User: The target is a bacterial polyketide cyclase/dehydrase.

Target sequence: MSKVSMSTRIDASANQVWKVLSDFNGIPVFVDAFEKSTMEGLGVGAVRSLTLKSGGPPIVEKLERIDELAKTLSYSIVTSPLPLKDYFSTVEVIDLGSGQCEVKWYSTFEPKDVPEAEAVKIVEGVYTGGFEGLKKLFGAKLLK

Starting minibinder: EEEEEEEEEALLTPAERRLLRRMRELFNFLREMPGFSKAQIASFLRDYPPRFRRFIERLIRRLEQ

A model of the two together, with the target as the first chain:
């Protein structure tokens, strides 16, 4: 079982960031790689299909858990180009006060057709990209 | 060059063609995501079977452009 756990600080309230992250169909709002997302179903069990701007088959993911009080959301991969299997991921938003929050993003998975170290680096890069998208959305640039 | 690649691809088994397609899909995904350098993408591609070397070299040339 391979694991990745990463976190970042966002200069926005936990409620503001959670509102974006809890919209399971809203990934293109902060990840520019995606042209669109479509969703089948509502709530736990819903499936989002993400289309890259470069085209190709959609990345398909299933909502596994959502807890509004704890500000946690978990999802799995149904199909993707990533060399992973049994991927289960959780995003958590933690209030830091003073208009700031911490976003934790962690997962378990098995590598598929690649060494574990390469699978880990791929997942870490995905999370780095998602964090950079959140920072752009919530105005880390406003500090200049 | 596109015709040459199609001819090379036709020589692969169905299982090999499926793996090549998945490799190309991974490449396209990694290129779009901001968290991956060109060097990292090239490194990931080189983990695929040696039989794919020419296909991999073509993708790496696209990164350099």
């Amino acid at each position: 079982m391979s694991k990745v756990s990463m976190s970042t600080r966002i200069d926005a309230s936990a409620n503001q960031v959670w509102k974006v992250l809890s919209d399971f169909n809203g990934i293109p709002v902060f990840v520019d790689a995606f042209e669109k997302s479509t969703m089948e179903g509502l709530g736990v069990g819903a499936v989002r299909s993400l289309t890259l701007k470069s085209g190709g088959p959609p990345i398909v993911e299933k909502l596994e858990r959502i807890d509004e009080l704890a500000k946690t959301l978990s999802y799995s991969i149904v199909t993707s180009p990533l060399p992973l299997k049994d991927y289960f991921s959780t995003v958590e938003v933690i209030d830091l006060g003073s208009g700031q929050c911490e976003v934790k993003w962690y997962s378990t998975f098995e590598p598929k057709d690649v060494p574990e170290a390469e699978a880990v680096k791929i997942v870490e890069g995905v999370y780095t990209g998602g964090f950079e998208g959140l920072k752009k959305l919530f105005g880390a640039k406003l500090l200049k | 060059e596109e015709e040459e690649e199609e001819e090379e691809e036709a020589l692969l088994t169905p299982a090999e063609r499926r793996l090549l397609r998945r490799m190309r899909e991974l490449f396209n995904f990694l290129r779009e995501m901001p968290g991956f350098s060109k060097a990292q993408i090239a490194s990931f591609l080189r983990d695929y079977p040696p039989r794919f070397r020419r296909f991999i070299e073509r993708l790496i040339r696209r990164l350099e452009q």

All structures here are modeled, so every effect on binding is a prediction rather than a measurement.

The first trial is p.Glu32His, in the binder's helix 2. What happens?

Expert: Glu32 rests against the target's Ala33 and Ser54. The variant is predicted to bind worse than the starting design, which remains the reference. It has no reliable pose, so contacts cannot explain the loss.

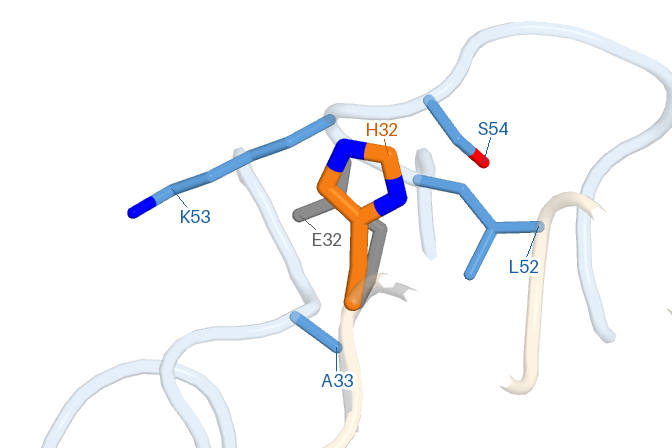
Close-up of p.Glu32His near target Ala33, Leu52, Lys53 and Ser54, with the old side chain gray, the new one orange and target residues blue. The close-ups each come from a single predicted structure, whose polar contacts are dashed; the description keeps to bonds found in a majority of the models.

User: What about p.Pro34Phe?

Expert: Pro34 sits in a binder loop, against the target's Gly129. Predicted binding is far worse, and no convincing pose emerges. Proline restricts the backbone, so it may hold a loop shape that phenylalanine cannot.

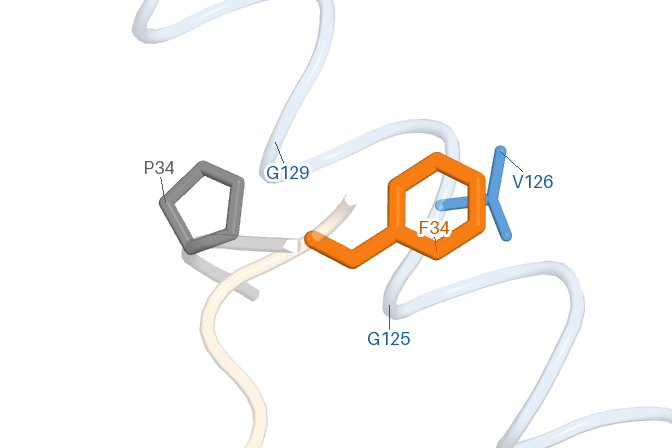
Substitution p.Pro34Phe, overlaid on the reference pose, with target Gly125, Val126 and Gly129.

User: And p.Phe44Lys, in helix 3?

Expert: Phe44 lies against Glu118, Lys121 and Ile122 on a target helix. The lysine variant is predicted to bind far worse. Its placement is uncertain, but a charged group probably suits Ile122 and the neighboring side chains' hydrocarbon stems poorly.

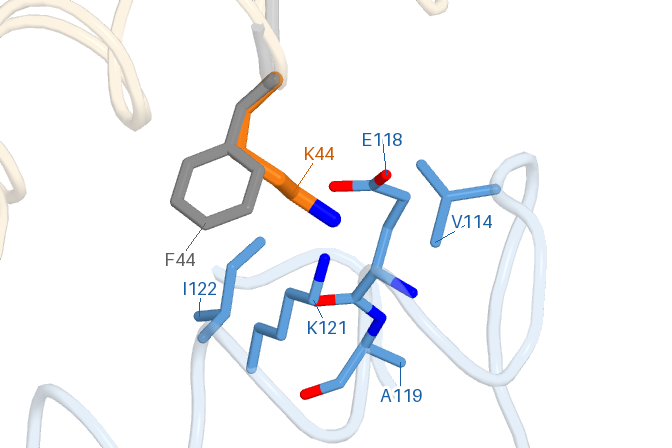
Substitution p.Phe44Lys, overlaid on the reference pose, near target Glu118, Lys121 and Ile122.

User: What does p.Glu32Ala do?

Expert: It shortens the glutamate that meets target Ala33 and Ser54. This design is predicted to bind better and becomes the reference. Ala32 only grazes target Ala33, Leu52 and Ser54, but the binder's Asn28 now nestles against Ser54, hydrogen bonding to it and to the Gly55 backbone. Removing the carboxylate may let this edge settle.

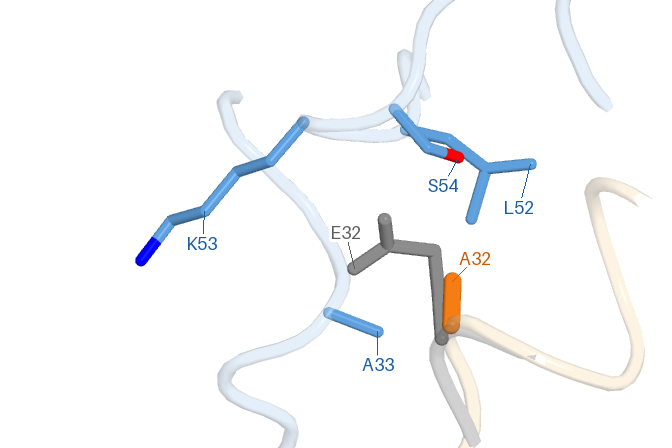
Substitution p.Glu32Ala beside target Ala33, Leu52, Lys53 and Ser54.

User: How does p.Phe44Asn fare?

Expert: It replaces the ring covering target Glu118, Lys121 and Ile122. The prediction is far worse binding, without a trustworthy pose. Asparagine is neutral but polar, suggesting that the trouble here goes beyond charge to the loss of nonpolar surface.

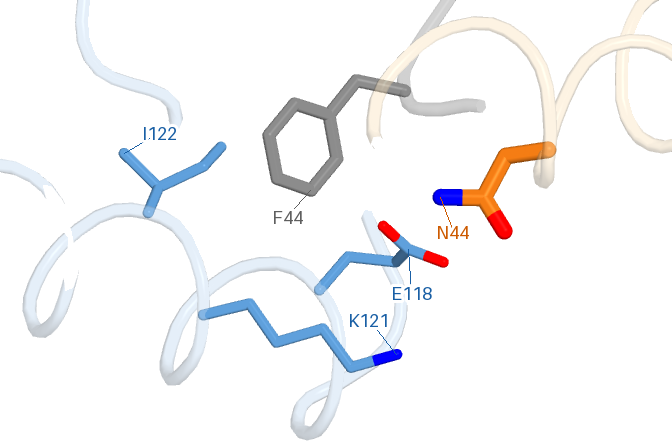
Substitution p.Phe44Asn, overlaid on the reference pose, with target Glu118, Lys121 and Ile122.

User: What about p.Asn28Tyr, in helix 2?

Expert: Asn28 hydrogen bonds to the target's Ser54 and Gly55 backbone. With tyrosine, the design is predicted to bind worse. Only a hydrogen bond from its own backbone to Ser54 is present, so the compact amide likely fits this loop better than a ring.

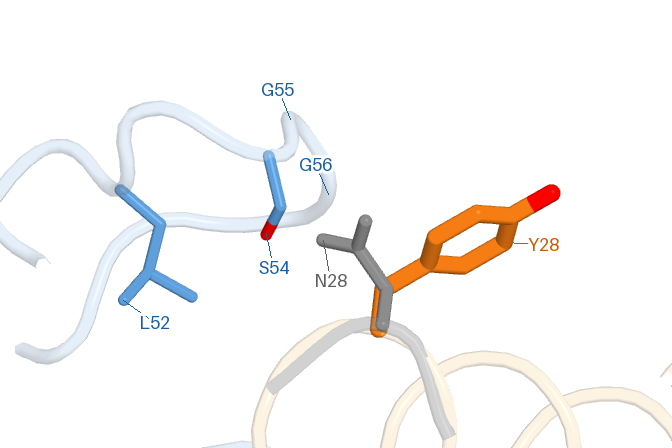
Substitution p.Asn28Tyr near target Leu52, Ser54, Gly55 and Gly56.

User: And p.Gly35Ser, in the loop after helix 2?

Expert: Gly35 hardly reaches the target's Gly125 and Gly129. The serine variant is predicted to bind far better and is the new reference. Ser35 hydrogen bonds to the Gly125 backbone and leans on Thr128. Nearby, binder Ala32 and Met33 gain contact with target Ala33, while Met33 leaves Val31 and Pro34 leaves Gly129. Glycine leaves the target's backbone accessible, which probably lets a small hydroxyl anchor the loop.

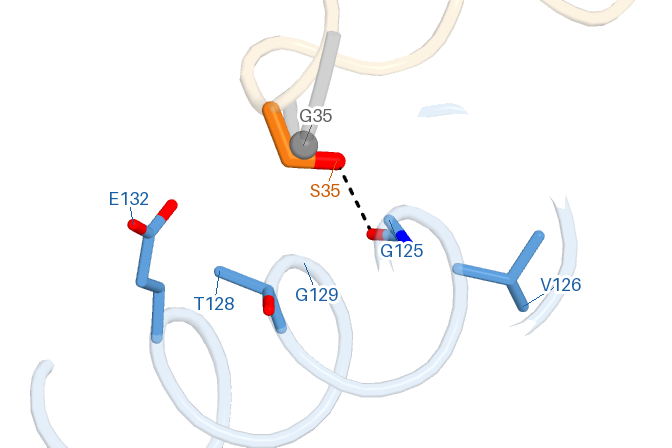
Substitution p.Gly35Ser with target Gly125, Val126, Thr128, Gly129 and Glu132.

User: What happens with p.Phe44Arg?

Expert: Phe44 still spans target Glu118, Lys121 and Ile122. Arginine there is predicted to bind far worse. It forms a salt bridge with Glu118 and touches Ile122, but the binder loses contacts along the target's Asp113 to Pro115. An ion pair apparently cannot replace hydrophobic packing here.

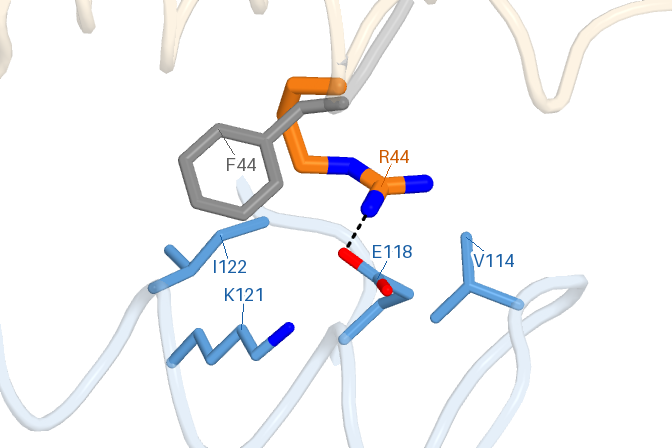
Substitution p.Phe44Arg near target Val114, Glu118, Lys121 and Ile122.

User: And p.Arg31Lys, in helix 2?

Expert: Arg31 just brushes the target's Ser54. Predicted binding is about the same, and the reference stays. Lysine is equally peripheral and keeps the charge, which may explain the tolerance.

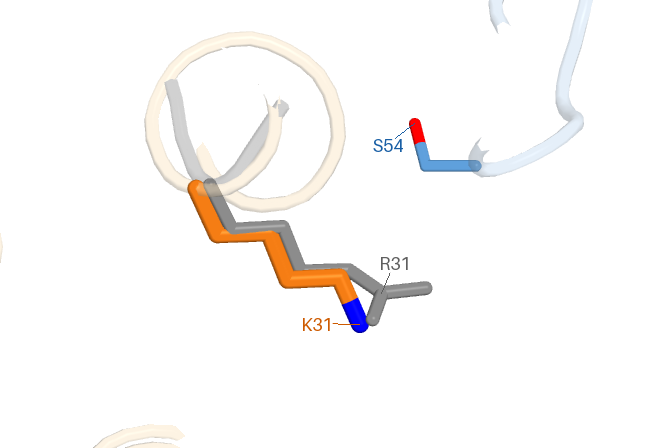
Substitution p.Arg31Lys beside target Ser54.

User: What about p.Glu25Ala/p.Asp47Ala?

Expert: Glu25, in helix 2, meets the target's Pro57 and Pro81. Asp47, in helix 3, touches target Val114, Pro115 and the like-charged Glu118. Together the substitutions are predicted to bind better, and both enter the reference. Ala25 keeps both prolines, and Ala47 keeps Val114 and Glu118. Relief of repulsion or a lower cost of burying charge could contribute, but neither substitution can be credited alone.

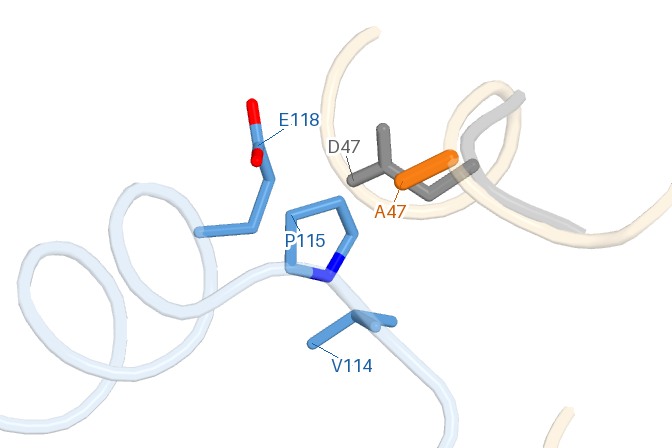
Substitution p.Asp47Ala with target Val114, Pro115 and Glu118.

User: How about p.Ala32Phe?

Expert: Ala32 makes only light contact with target Ala33, Leu52 and Ser54. The variant is predicted to bind about equally well, so alanine stays. Phe32 lies against target Ala33, Lys53 and Ser54, while binder residues 25, 26, 28 and 29 gain or lose contacts. These shifts may cancel out.

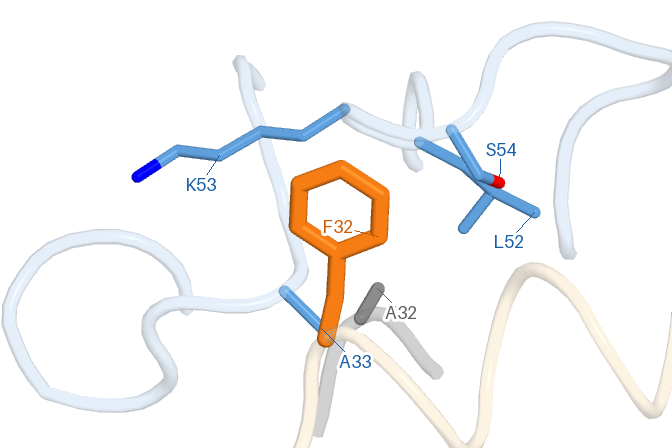
Substitution p.Ala32Phe near target Ala33, Leu52, Lys53 and Ser54.

User: And p.Ala32Gly?

Expert: This removes the methyl group skimming the same target residues. Predicted binding is essentially unchanged, and the reference holds. Gly32 remains faintly in touch with Ala33 and Ser54, suggesting that the methyl contributes little.

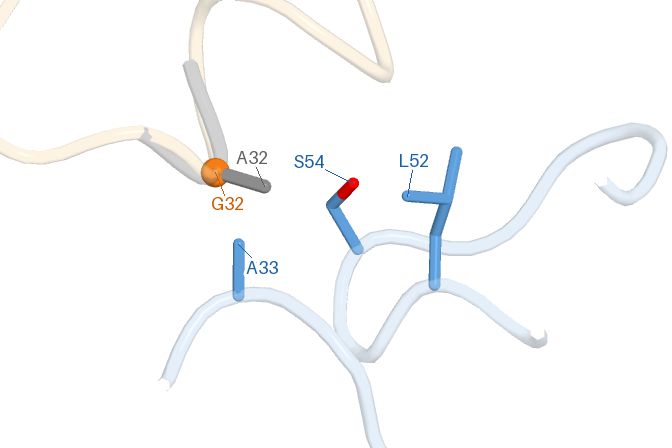
Substitution p.Ala32Gly with target Ala33, Leu52 and Ser54.

User: What does p.Leu26Tyr do, in helix 2?

Expert: Leu26 sits against the target's Leu82, Pro83 and Ile122. This variant is predicted to bind far worse. Tyr26 keeps those partners and adds a hydrogen bond to Glu118, but binder Leu19, Met33 and Ser35 lose contacts with Asp113, Ala33 and Thr128, respectively. Ser35 finds new ones, so the larger ring may be nudging the whole binder out of position.

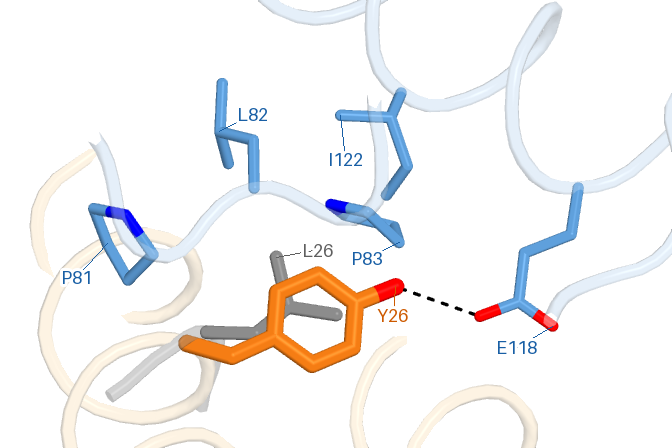
Substitution p.Leu26Tyr among target Pro81, Leu82, Pro83, Glu118 and Ile122.

User: What about p.Ala32Glu/p.Ile56Thr?

Expert: Ala32 lightly touches the target around Ser54, while Ile56, in helix 4, has no lasting target contact. The pair is predicted to bind worse. Glu32 meets target Ala33, Lys53 and Ser54, hydrogen bonding to the Ser54 backbone, and Thr56 stays clear. The result fits the earlier preference for alanine over glutamate, but threonine might also disturb the binder's fold.

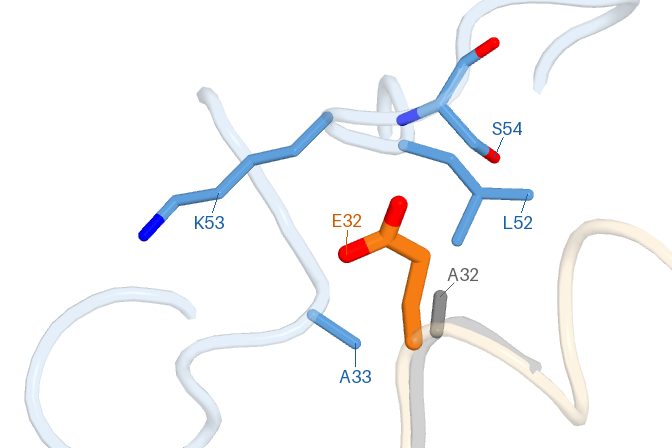
Substitution p.Ala32Glu beside target Ala33, Leu52, Lys53 and Ser54.

User: And p.Arg22Gln/p.Phe29Leu, both in helix 2?

Expert: Arg22 forms a salt bridge with the target's Asp113 and lies against Lys112. Phe29 contacts target Leu52, Ile59, Pro81, Leu82 and Val126. Far worse binding is predicted. Gln22 trades the salt bridge for a hydrogen bond to the Pro81 backbone, and Leu29 no longer reaches Val126. Either loss could be responsible.

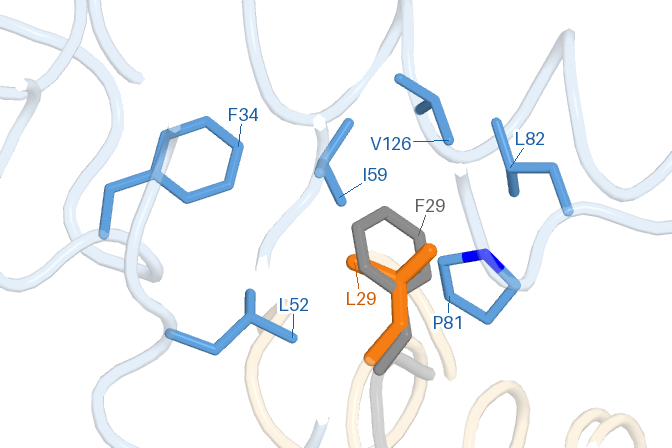
Substitution p.Phe29Leu among target Phe34, Leu52, Ile59, Pro81, Leu82 and Val126.

User: How does p.Phe44Leu fare?

Expert: The ring being replaced covers target Glu118, Lys121 and Ile122. The variant is predicted to bind much like the reference, which keeps phenylalanine. Leu44 retains Glu118 and Ile122 but misses Lys121. Given the lysine, asparagine and arginine results, hydrophobicity seems to matter more than aromaticity.

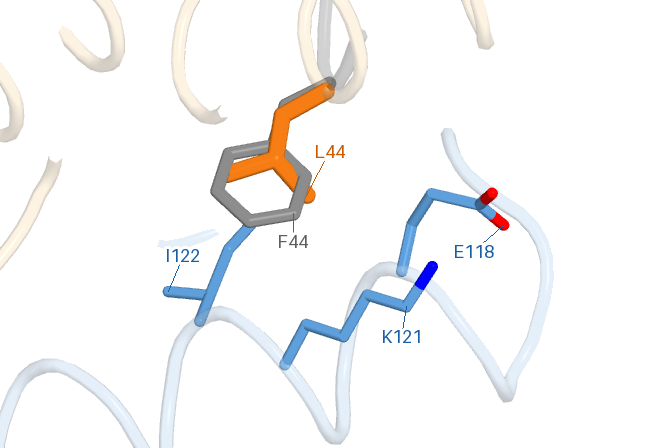
Substitution p.Phe44Leu with target Glu118, Lys121 and Ile122.

User: Which design is best overall, and what does this target want?

Expert: The best carries p.Glu25Ala/p.Glu32Ala/p.Gly35Ser/p.Asp47Ala. It is predicted to bind far better than the start, with a confidently modeled interface.

Final sequence: EEEEEEEEEALLTPAERRLLRRMRALFNFLRAMPSFSKAQIASFLRAYPPRFRRFIERLIRRLEQ

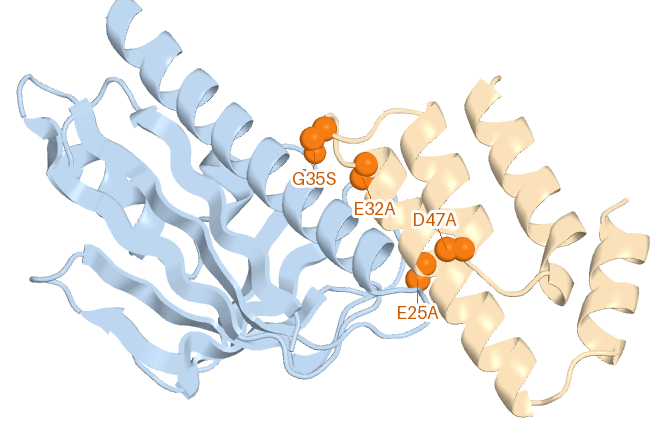
The whole final complex, with the target pale blue, the binder pale orange and side chains differing from the start as orange spheres.

The predictions favor a hydrophobic center, with binder Leu26, Phe29, Leu30, Phe36 and Phe44 covering the target surface around Leu82, Ile122 and Val126. Position 44 suits phenylalanine or leucine, and position 26 prefers leucine to tyrosine. Leu30 and Phe36 are untested, while Phe29 and the Arg22 salt bridge to target Asp113 have support only as a pair.

Around that center, the predictions favor compact hydrogen bonding side chains: Ser35 for the target's Gly125 backbone and Asn28 for its Ser54 and Gly55. They also favor keeping Pro34 and replacing the acids at 25 and 47 together with alanine. Position 32 accepts alanine, glycine or phenylalanine, and position 31 takes arginine or lysine.

They disfavor polar or charged residues at 44, tyrosine at 26 or 28, phenylalanine at 34, and histidine or glutamate at 32. An added salt bridge or hydrogen bond is not expected to help if it costs the surrounding hydrophobic fit.